The binder covers a face of a YdhG-like domain-containing protein from Asanoa, made of strands and the loops between them. Tyrosines and small hydrophobic side chains line this surface, with arginines and lysines around it. The binder is an 81-residue helical minibinder that lays its third helix across the strands.

Target sequence: MRPVDTAVEPFLAAVADERRRADARALSALMAEVSGEPPALWAAGIVGFGTYHYRYESGREGDAPLVGFAPRKTQLVVYLVGGYEERYPQTLARLGPHKTGKGCLYLKRLADVDEGALRELIDRTVRVHRG

Starting binder sequence: GPEFEYKELVKIAKKVIKENPGLKPEKDKDLVELFRLMMKEIRKIAKERGADAEYIKDAKYNLFYLLHVKYGLDNVEVLND

Folding the sequences together gives this model.
């Protein structure tokens, strides 16, 4: 994947639910701060930060953001590719309400989670890809 | 909410692969076919739930990312379907 030409701010402004929109903006600021990268819009409605190159055993390769998120209709999806779901059980125990998946973390509201724990997960994911 | 989360998408993937034993998701054309078959199942379930177009778009985007992470799906043209 690669960033699309569409600007991020109109995408964020178009999030209809006020609380989801506020959370999306707060998460964007947090990820920009932790990664040191500006937000960019990627395919599938993903706000991504930075870029790394991947190569699968199948020979498929491409680019992906270091970290990212998507403000979906009923929840925030936080993209943390690199094994966060198995690597940081103590951080996840501190995080508050969430659901996990491979490379994705599901949150209802940023107000319900420990910002320090979330910041740690983002930072560690950035470091996985920067080496 | 009615969004398809990781666990539900994995269940759908297992069903589709079981029903289509010739699929090899490691192969490019089979990965695109897996996406399309899973979207067919997702649209069926979404219709049963009374979901709107935004729900189906979110589900499509969640599926794309699942297959991207799991198998390296990078053909963004499937999102136009």
């Amino acid at each position: 994947m690669r960033p699309v030409d569409t600007a991020v701010e109109p995408f964020l402004a178009a999030v209809a639910d006020e609380r989801r929109r506020a959370d999306a903006r707060a998460l964007s600021a947090l990820m920009a701060e932790v990664s040191g990268e500006p937000p960019a819009l990627w395919a599938a409605g993903i706000v991504g930060f930075g870029t790394y190159h991947y190569r699968y055993e199948s020979g498929r390769e491409g680019d992906a953001p270091l970290v990212g998120f998507a403000p979906r209709k009923t929840q925030l999806v936080v993209y943390l590719v690199g094994g966060y779901e198995e690597r940081y059980p103590q951080t996840l125990a501190r995080l508050g309400p969430h659901k996990t998946g491979k490379g994705c973390l599901y949150l209802k509201r940023l107000a319900d989670v420990d910002e320090g724990a979330l910041r740690e997960l983002i930072d560690r994911t950035v470091r996985v890809h920067r080496g | 909410g009615p969004e398809f989360e990781y666990k539900e998408l994995v269940k759908i993937a297992k069903k589709v692969i079981k029903e289509n034993p010739g699929l090899k998701p490691e192969k490019d054309k089979d990965l695109v076919e897996l996406f399309r078959l899973m979207m067919k199942e997702i649209r069926k379930i979404a219709k049963e739930r009374g979901a709107d177009a935004e729900y189906i778009k979110d589900a499509k985007y969640n599926l794309f990312y699942l297959l991207h992470v799991k198998y390296g799906l990078d053909n963004v043209e499937v999102l136009n379907d």

All structures and binding outcomes here are computed estimates, and none has been measured. Each step applies one or more swaps to the current lead, the best design so far, and is compared with it.

Step 1 is Asp58→Glu, in the binder's third helix, and predicted binding is about the same. Both acids rest against the target's Arg72 and hydrogen-bond to the backbone of its Lys73, which the longer glutamate also presses against. Nearby, binder Tyr65 gains a hydrogen bond to the backbone of target Gly103, while binder Asn62 loses one to Arg72. The starting design remains the current lead.

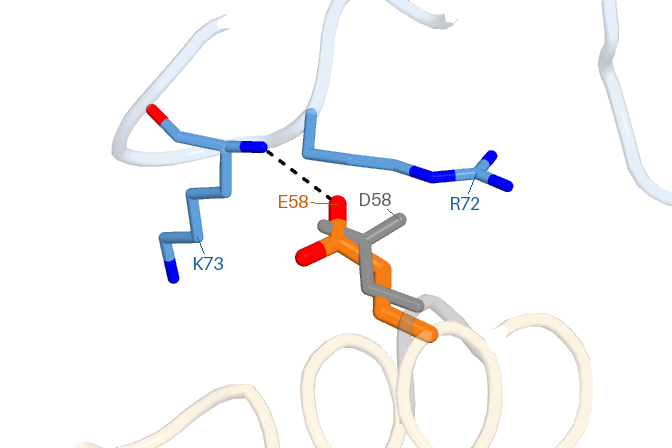
Asp58→Glu beside target Arg72 and Lys73, with the old side chain in gray, the new one in orange and target residues in blue. Dashes in these pictures mark polar contacts in a single prediction; only those that persist from model to model count as bonds in the text.

Step 2, Tyr6→Leu + Asp28→Asn + Glu54→Asp + Val76→Thr, is predicted to bind far worse and is dropped. The variant has no reliable placement on the target, so only the old contacts can be read. Tyr6 lies against target Gly101 and Lys102, Asp28 forms a salt bridge with target Arg60, Glu54 leans on target Lys73, and Val76 only grazes the surface. Losing a ring and a charge pair together could be costly, but no single swap can be blamed.

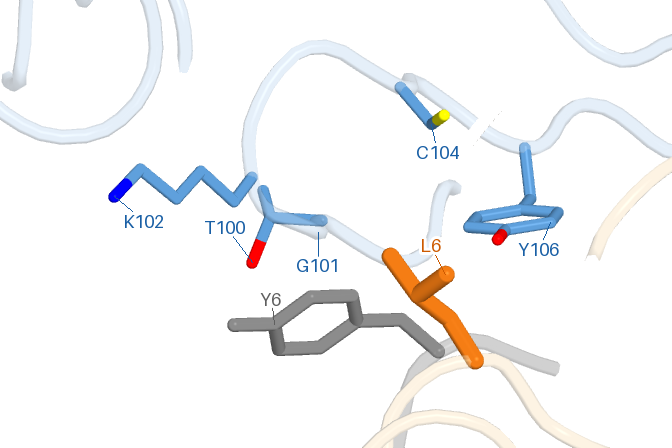
Tyr6→Leu with target Thr100, Gly101, Lys102, Cys104 and Tyr106.

Step 3 makes Tyr65→Trp + Asp74→Asn, and the design is predicted to bind better. In the third helix, Tyr65 covers the target's Ile46 and Tyr79; tryptophan keeps these and extends to Met1 and Val81. In the following loop, position 74 trades a hydrogen bond to the backbone of target Met1 for one to that of target Glu61. The broader ring plausibly buries more hydrophobic surface, though either swap could supply the gain. Both enter the current lead.

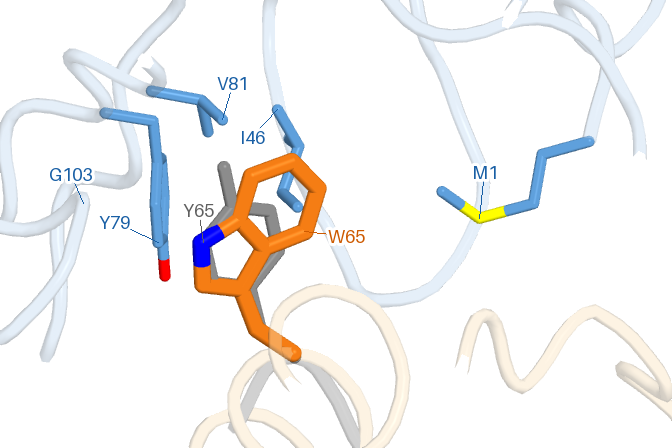
Tyr65→Trp among target Met1, Ile46, Tyr79, Val81 and Gly103.

With Phe64→Asp, step 4 is predicted to bind far worse. Phe64, in the third helix, sits against the target's Met1. The aspartate instead forms a salt bridge with target Arg60, with the binder docked differently. A charge is a poor partner for methionine, and the ring probably helps hold the original arrangement. Phe64 stays.

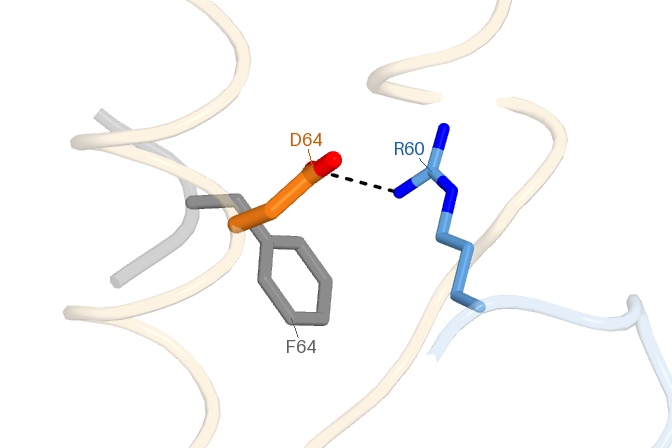
Phe64→Asp near target Arg60, with the old binder laid onto the new pose.

Step 5 tries Glu26→Arg in the loop before the second helix, and the prediction is for worse binding. Glu26 contacts the target's Ser58 and uses its backbone to hydrogen-bond to target Arg60. Arginine only brushes Arg60, and binder Pro25 loses its own backbone bond to that residue. New hydrogen bonds from binder His68, Gly72 and Asn74 apparently do not make up for the loosened loop. The swap is discarded.

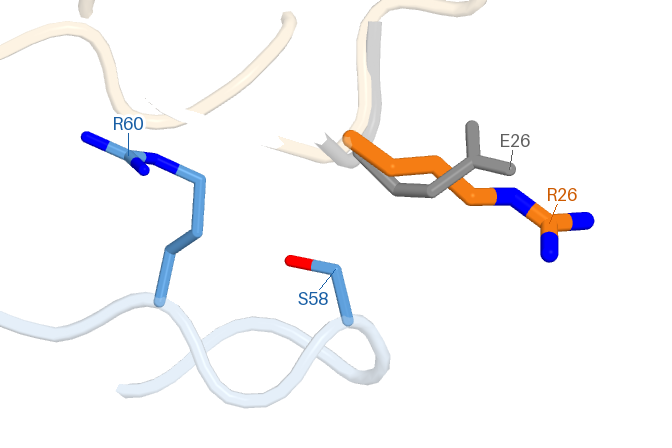
Glu26→Arg next to target Ser58 and Arg60.

In step 6, Asn62→Glu is predicted to bind far better. In the current lead, this third-helix asparagine hardly reaches the target's Arg72, Val77 and Tyr79. Glutamate engages each, forming a salt bridge with Arg72, resting against Val77 and hydrogen-bonding to Tyr79. Its extra length and negative charge appear well matched to the site, and it joins the current lead.

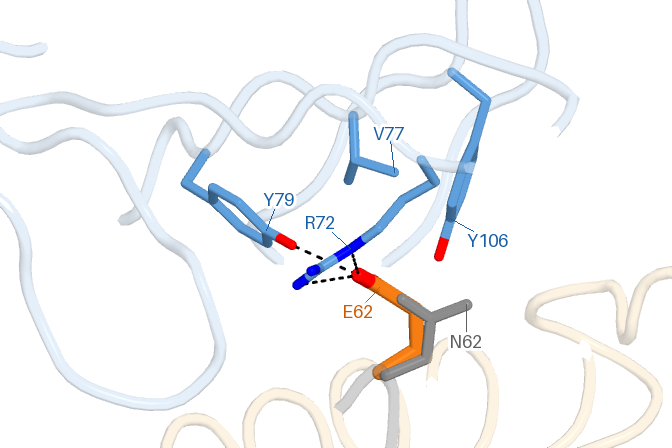
Asn62→Glu with target Arg72, Val77, Tyr79 and Tyr106.

Step 7 combines Leu31→Ser + Glu62→Asn + Trp65→Phe + Leu79→Glu, and predicted binding is far worse. No dependable docked structure emerges. The swaps undo the glutamate just gained, shrink the ring at 65 and replace leucines that touch target Arg60 and Ala44 with polar residues. Given step 6, losing Glu62 is a likely contributor. None of them is kept.

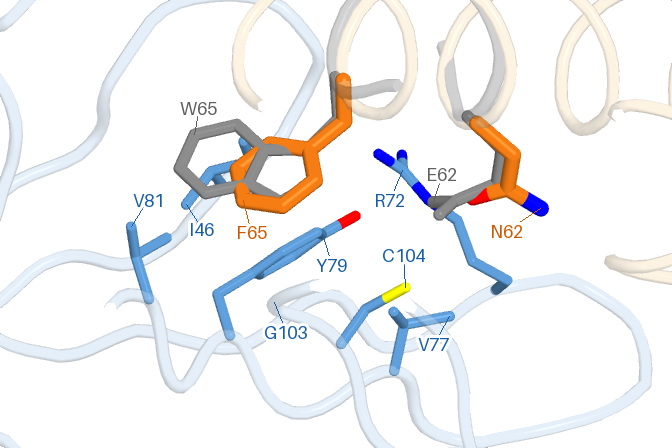
Trp65→Phe + Glu62→Asn with target Ile46, Arg72, Val77, Tyr79, Val81, Gly103 and Cys104.

Step 8, Glu5→Tyr + Val76→Met, is predicted to bind far worse. Near the binder's N-terminus, Glu5 forms a salt bridge with target Lys99. Tyrosine gives that up but lies against the target's Gln75, Lys99 and Tyr106 and hydrogen-bonds to Gln75. In the fourth helix, methionine touches target Ala43 just as valine does. These contacts do not explain so large a drop, and the current lead stands.

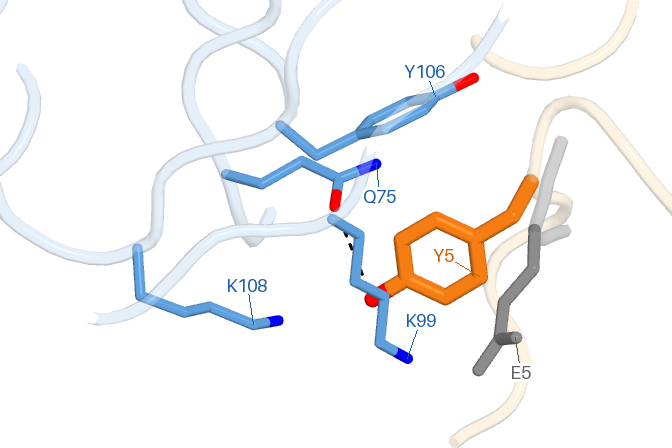
Glu5→Tyr with target Gln75, Lys99, Tyr106 and Lys108.

For step 9, Tyr71→Phe + Gly72→Glu, the model predicts worse binding. Position 71 keeps its backbone hydrogen bond to target Arg60. Where the loop glycine makes little contact, glutamate meets the target's Tyr56, hydrogen-bonds to its Ser58 and forms a salt bridge with Arg60. However, binder Pro25, Glu26 and Leu31 lose contacts with Ser58 or Arg60, so the new side chain may be displacing existing partners. Neither swap is retained.

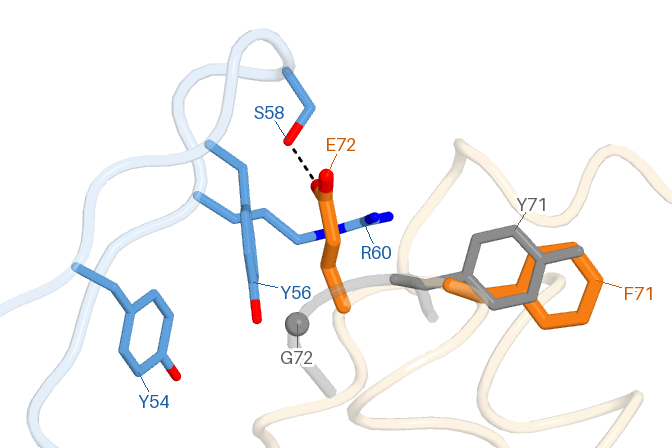
Gly72→Glu + Tyr71→Phe beside target Tyr54, Tyr56, Ser58 and Arg60.

Step 10 brings Lys14→Glu + Glu26→Lys + His68→Phe + Val76→Glu, which is predicted to bind better. Phe68, in the third helix, keeps histidine's contacts with target Met1, Tyr54 and Tyr56 and adds target Ala64. Glu76 touches Met1 as well as target Ala43, while position 14 stays off the interface. Lys26 preserves the loop's contacts with target Ser58 and Arg60, so positive charge alone seems not to explain step 5. A more hydrophobic ring at 68 plausibly suits its neighbors, but its share cannot be separated out. All four swaps pass into the current lead.

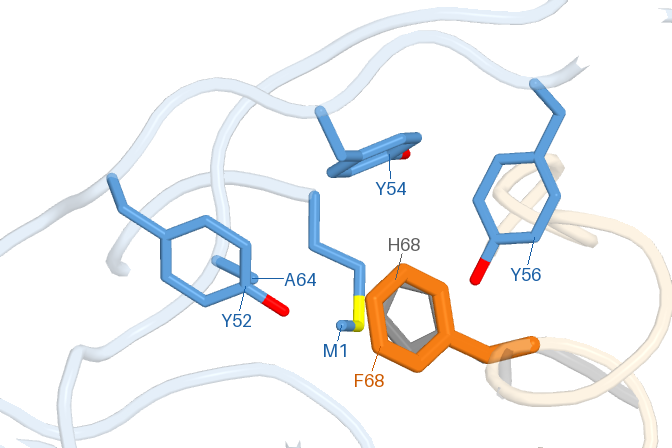
His68→Phe among target Met1, Tyr52, Tyr54, Tyr56 and Ala64.

Step 11, Lys7→Glu, leaves predicted binding essentially unchanged. Neither side chain at this first-helix position holds a lasting contact with the target, although neighboring Tyr6 slips off target Lys102. Charge seems to matter little here, and Lys7 stays.

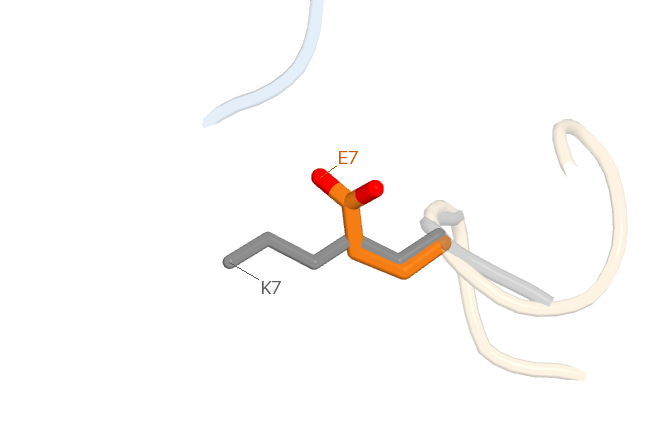
Lys7→Glu, with no target residue close enough to be drawn.

Step 12 shortens an acid, Glu5→Asp, and is predicted to bind about as well. The salt bridge to target Lys99 disappears and nothing replaces it. That pair therefore looks dispensable, which makes its loss an unlikely sole cause of the drop in step 8. The current lead keeps Glu5.

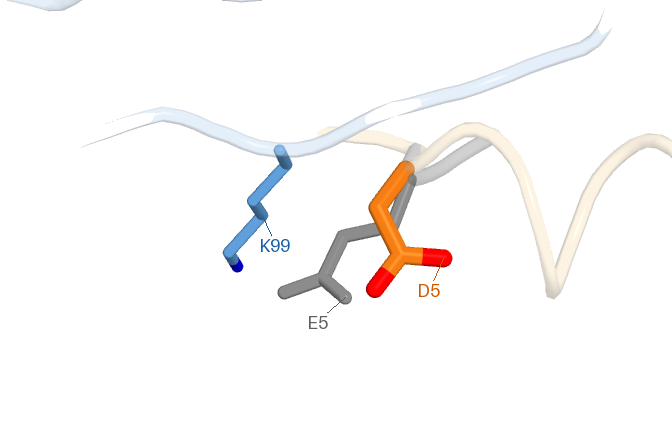
Glu5→Asp near target Lys99.

Glu3→Gly + Ala13→Ser, step 13, makes no real difference to predicted binding. Glu3 only skims the target's Thr74 and Lys108, so glycine has little to lose. Position 13, in the first helix, has no persistent contact in either form. The pair is not carried forward.

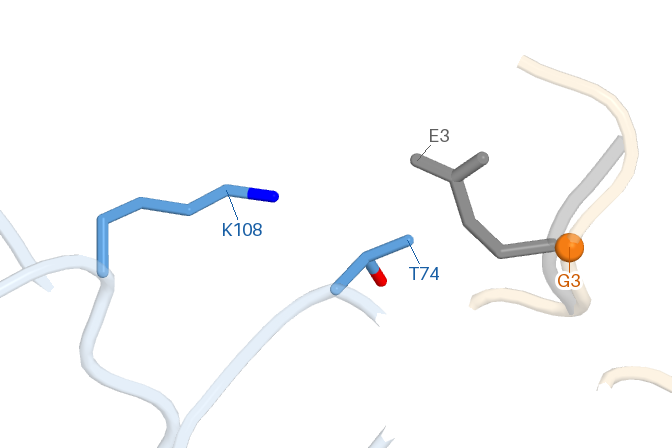
Glu3→Gly near target Thr74 and Lys108.

Step 14 is Tyr61→Asp + Trp65→Tyr + Gly72→His + Asn74→Asp, and it is predicted to bind worse. Asp61 still touches target Ala44 and Arg72 and adds a salt bridge to the latter, but Tyr65 loses tryptophan's reach to target Met1 and Gly103. Asp74 lets go of target Arg60 and Glu61 and bonds to the Met1 backbone. His72 meets target Tyr56 and Arg60, while binder Pro25 and Lys26 lose contacts, much as in step 9. Crowding at binder position 72 may contribute, as may reversing the swaps of step 3. The current lead is unchanged.

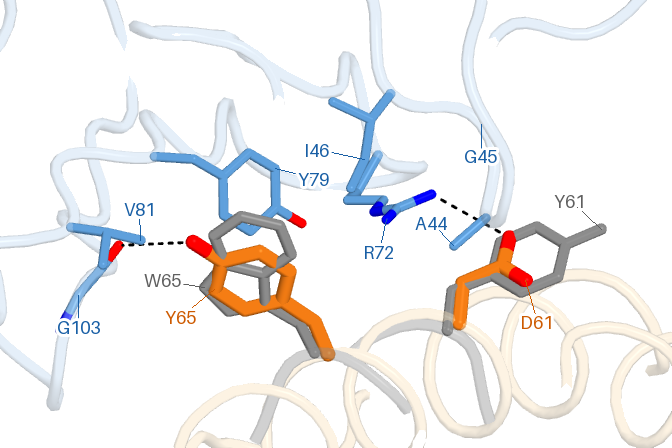
Trp65→Tyr + Tyr61→Asp with target Ala44, Gly45, Ile46, Arg72, Tyr79, Val81 and Gly103.

In step 15, Lys11→Glu + Ala13→Ser is predicted to bind much as before. Both positions are in the first helix and make no sustained contact with the target before or after, which probably explains the indifference. Neither swap is adopted.

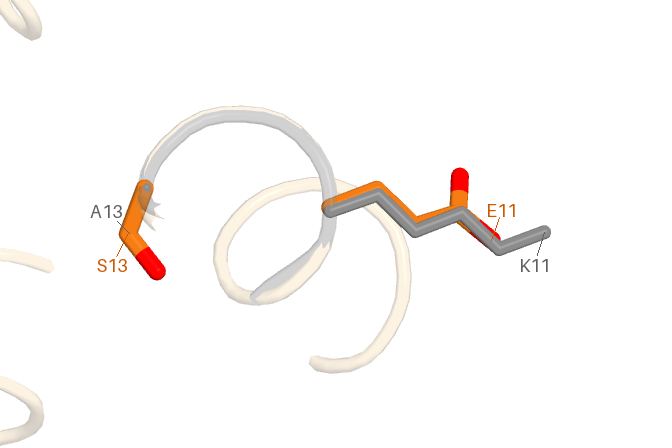
Lys11→Glu + Ala13→Ser, with no target residue near enough to draw.

Step 16, Leu73→Lys, gives worse predicted binding. This loop leucine scarcely meets target Arg60, whereas lysine lies against it, bringing like charges together. Next door, binder Asn74 loses its contact with Arg60 and its hydrogen bonds to target Tyr54 and the backbone of target Glu61. Disturbing that network is a likely cost, and Leu73 stays.

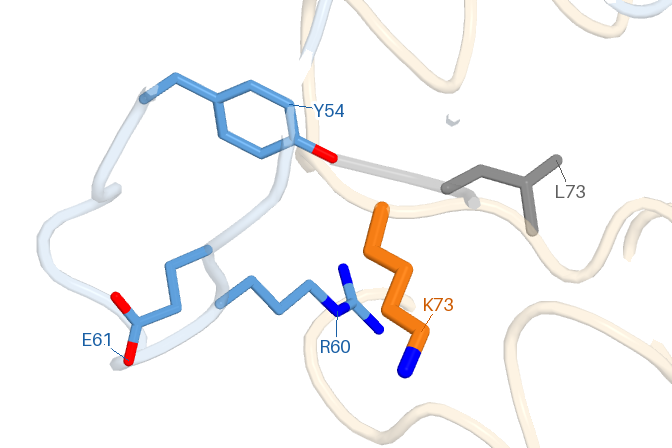
Leu73→Lys beside target Tyr54, Arg60 and Glu61.

Step 17 makes Trp65→Phe alone, and predicted binding holds about level. Phenylalanine loses the target's Met1 and Ile46 and the hydrogen bond to its Gly103 backbone, but still lies against Tyr79, Val81 and Gly103. A smaller hydrophobic ring seems sufficient in this design, which suggests that the other swaps drove the drop in step 7. Trp65 remains in the current lead.

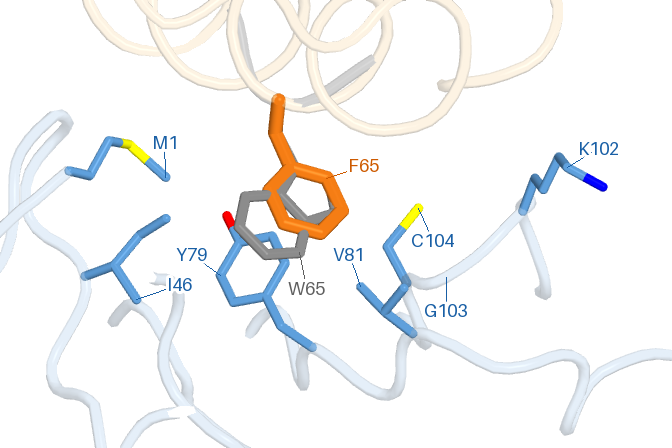
Trp65→Phe among target Met1, Ile46, Tyr79, Val81, Lys102, Gly103 and Cys104.

Step 18, Leu31→Ile + Asp58→Tyr + Tyr61→Phe + Asn74→Ser, is predicted to bind far worse. Ile31 and Phe61 sit much like the residues they replace. Tyr58 touches target Arg72 and Lys73 but lacks the acid's charge and its hydrogen bond to the Lys73 backbone. Ser74 loses asparagine's bonds to target Tyr54 and Glu61. These polar losses are the likeliest causes, though neither is tested alone. The set is dropped.

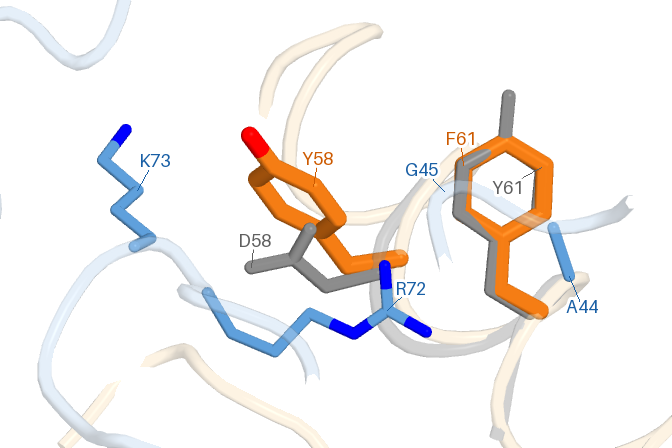
Tyr61→Phe + Asp58→Tyr with target Ala44, Gly45, Arg72 and Lys73.

With Tyr6→Trp + Glu54→Asp + Glu62→Lys + Gly72→Phe, step 19 is predicted to bind far worse, and the model cannot place the binder with any certainty. Lysine at 62 would face target Arg72 with a like charge, a plausible source of trouble. The other swaps enlarge the ring against target Gly101, shorten the acid paired with target Lys73 and add bulk to a loop. None is kept.

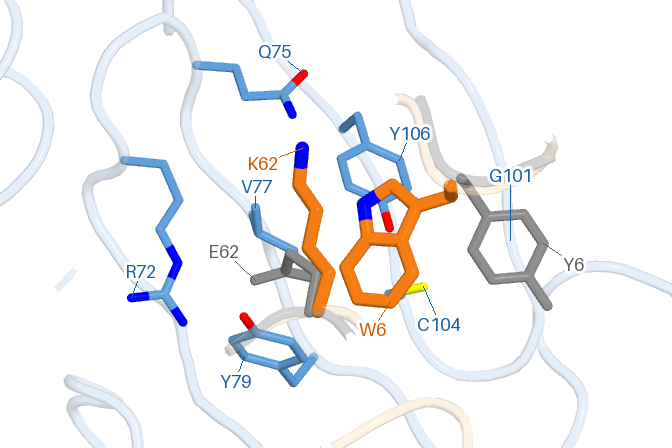
Tyr6→Trp + Glu62→Lys, laid onto the earlier design's pose, with target Arg72, Gln75, Val77, Tyr79, Gly101, Cys104 and Tyr106.

The best design overall is the one from step 10, carrying Lys14→Glu + Glu26→Lys + Asn62→Glu + Trp65 in place of tyrosine + His68→Phe + Asp74→Asn + Val76→Glu. It is predicted to bind far better than the starting design, with a confidently modelled interface.

Final binder sequence: GPEFEYKELVKIAEKVIKENPGLKPKKDKDLVELFRLMMKEIRKIAKERGADAEYIKDAKYELFWLLFVKYGLNNEEVLND

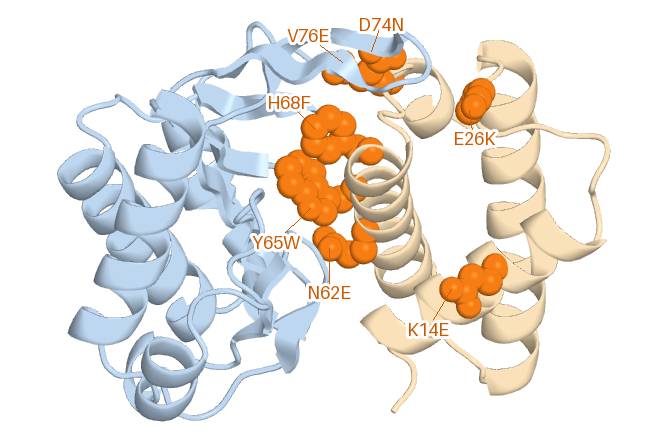
The whole final complex, with the target in pale blue, the binder in pale orange and the side chains that differ from the start as orange spheres.

The predictions favor a third helix that offers acids to the target's basic edge and rings to its hydrophobic surface. The clearest gain is glutamate at binder position 62, reaching target Arg72, Val77 and Tyr79. Binder Glu54 and Asp58 sit by target Lys73, and glutamate serves equally at 58. Binder Phe64, tryptophan or phenylalanine at 65, and Phe68 cover the patch around target Met1, Tyr54, Tyr79 and Val81. On the flanks, binder Tyr6 lies against target Gly101 and Tyr106, while Asp28, Asn74 and the backbone at 25, 26 and 71 hold target Arg60, though the evidence for these comes mostly from contacts and combined swaps.

The predictions disfavor aspartate at binder position 64, arginine at 26 and lysine at 73. Every variant that removes Glu62 or replaces Gly72 also fares worse, always alongside other swaps. Binder positions 3, 7, 11 and 13 tolerate the changes tried, and the salt bridge from position 5 appears optional. In these models, an added contact is of little use if it unsettles the network around target Arg60.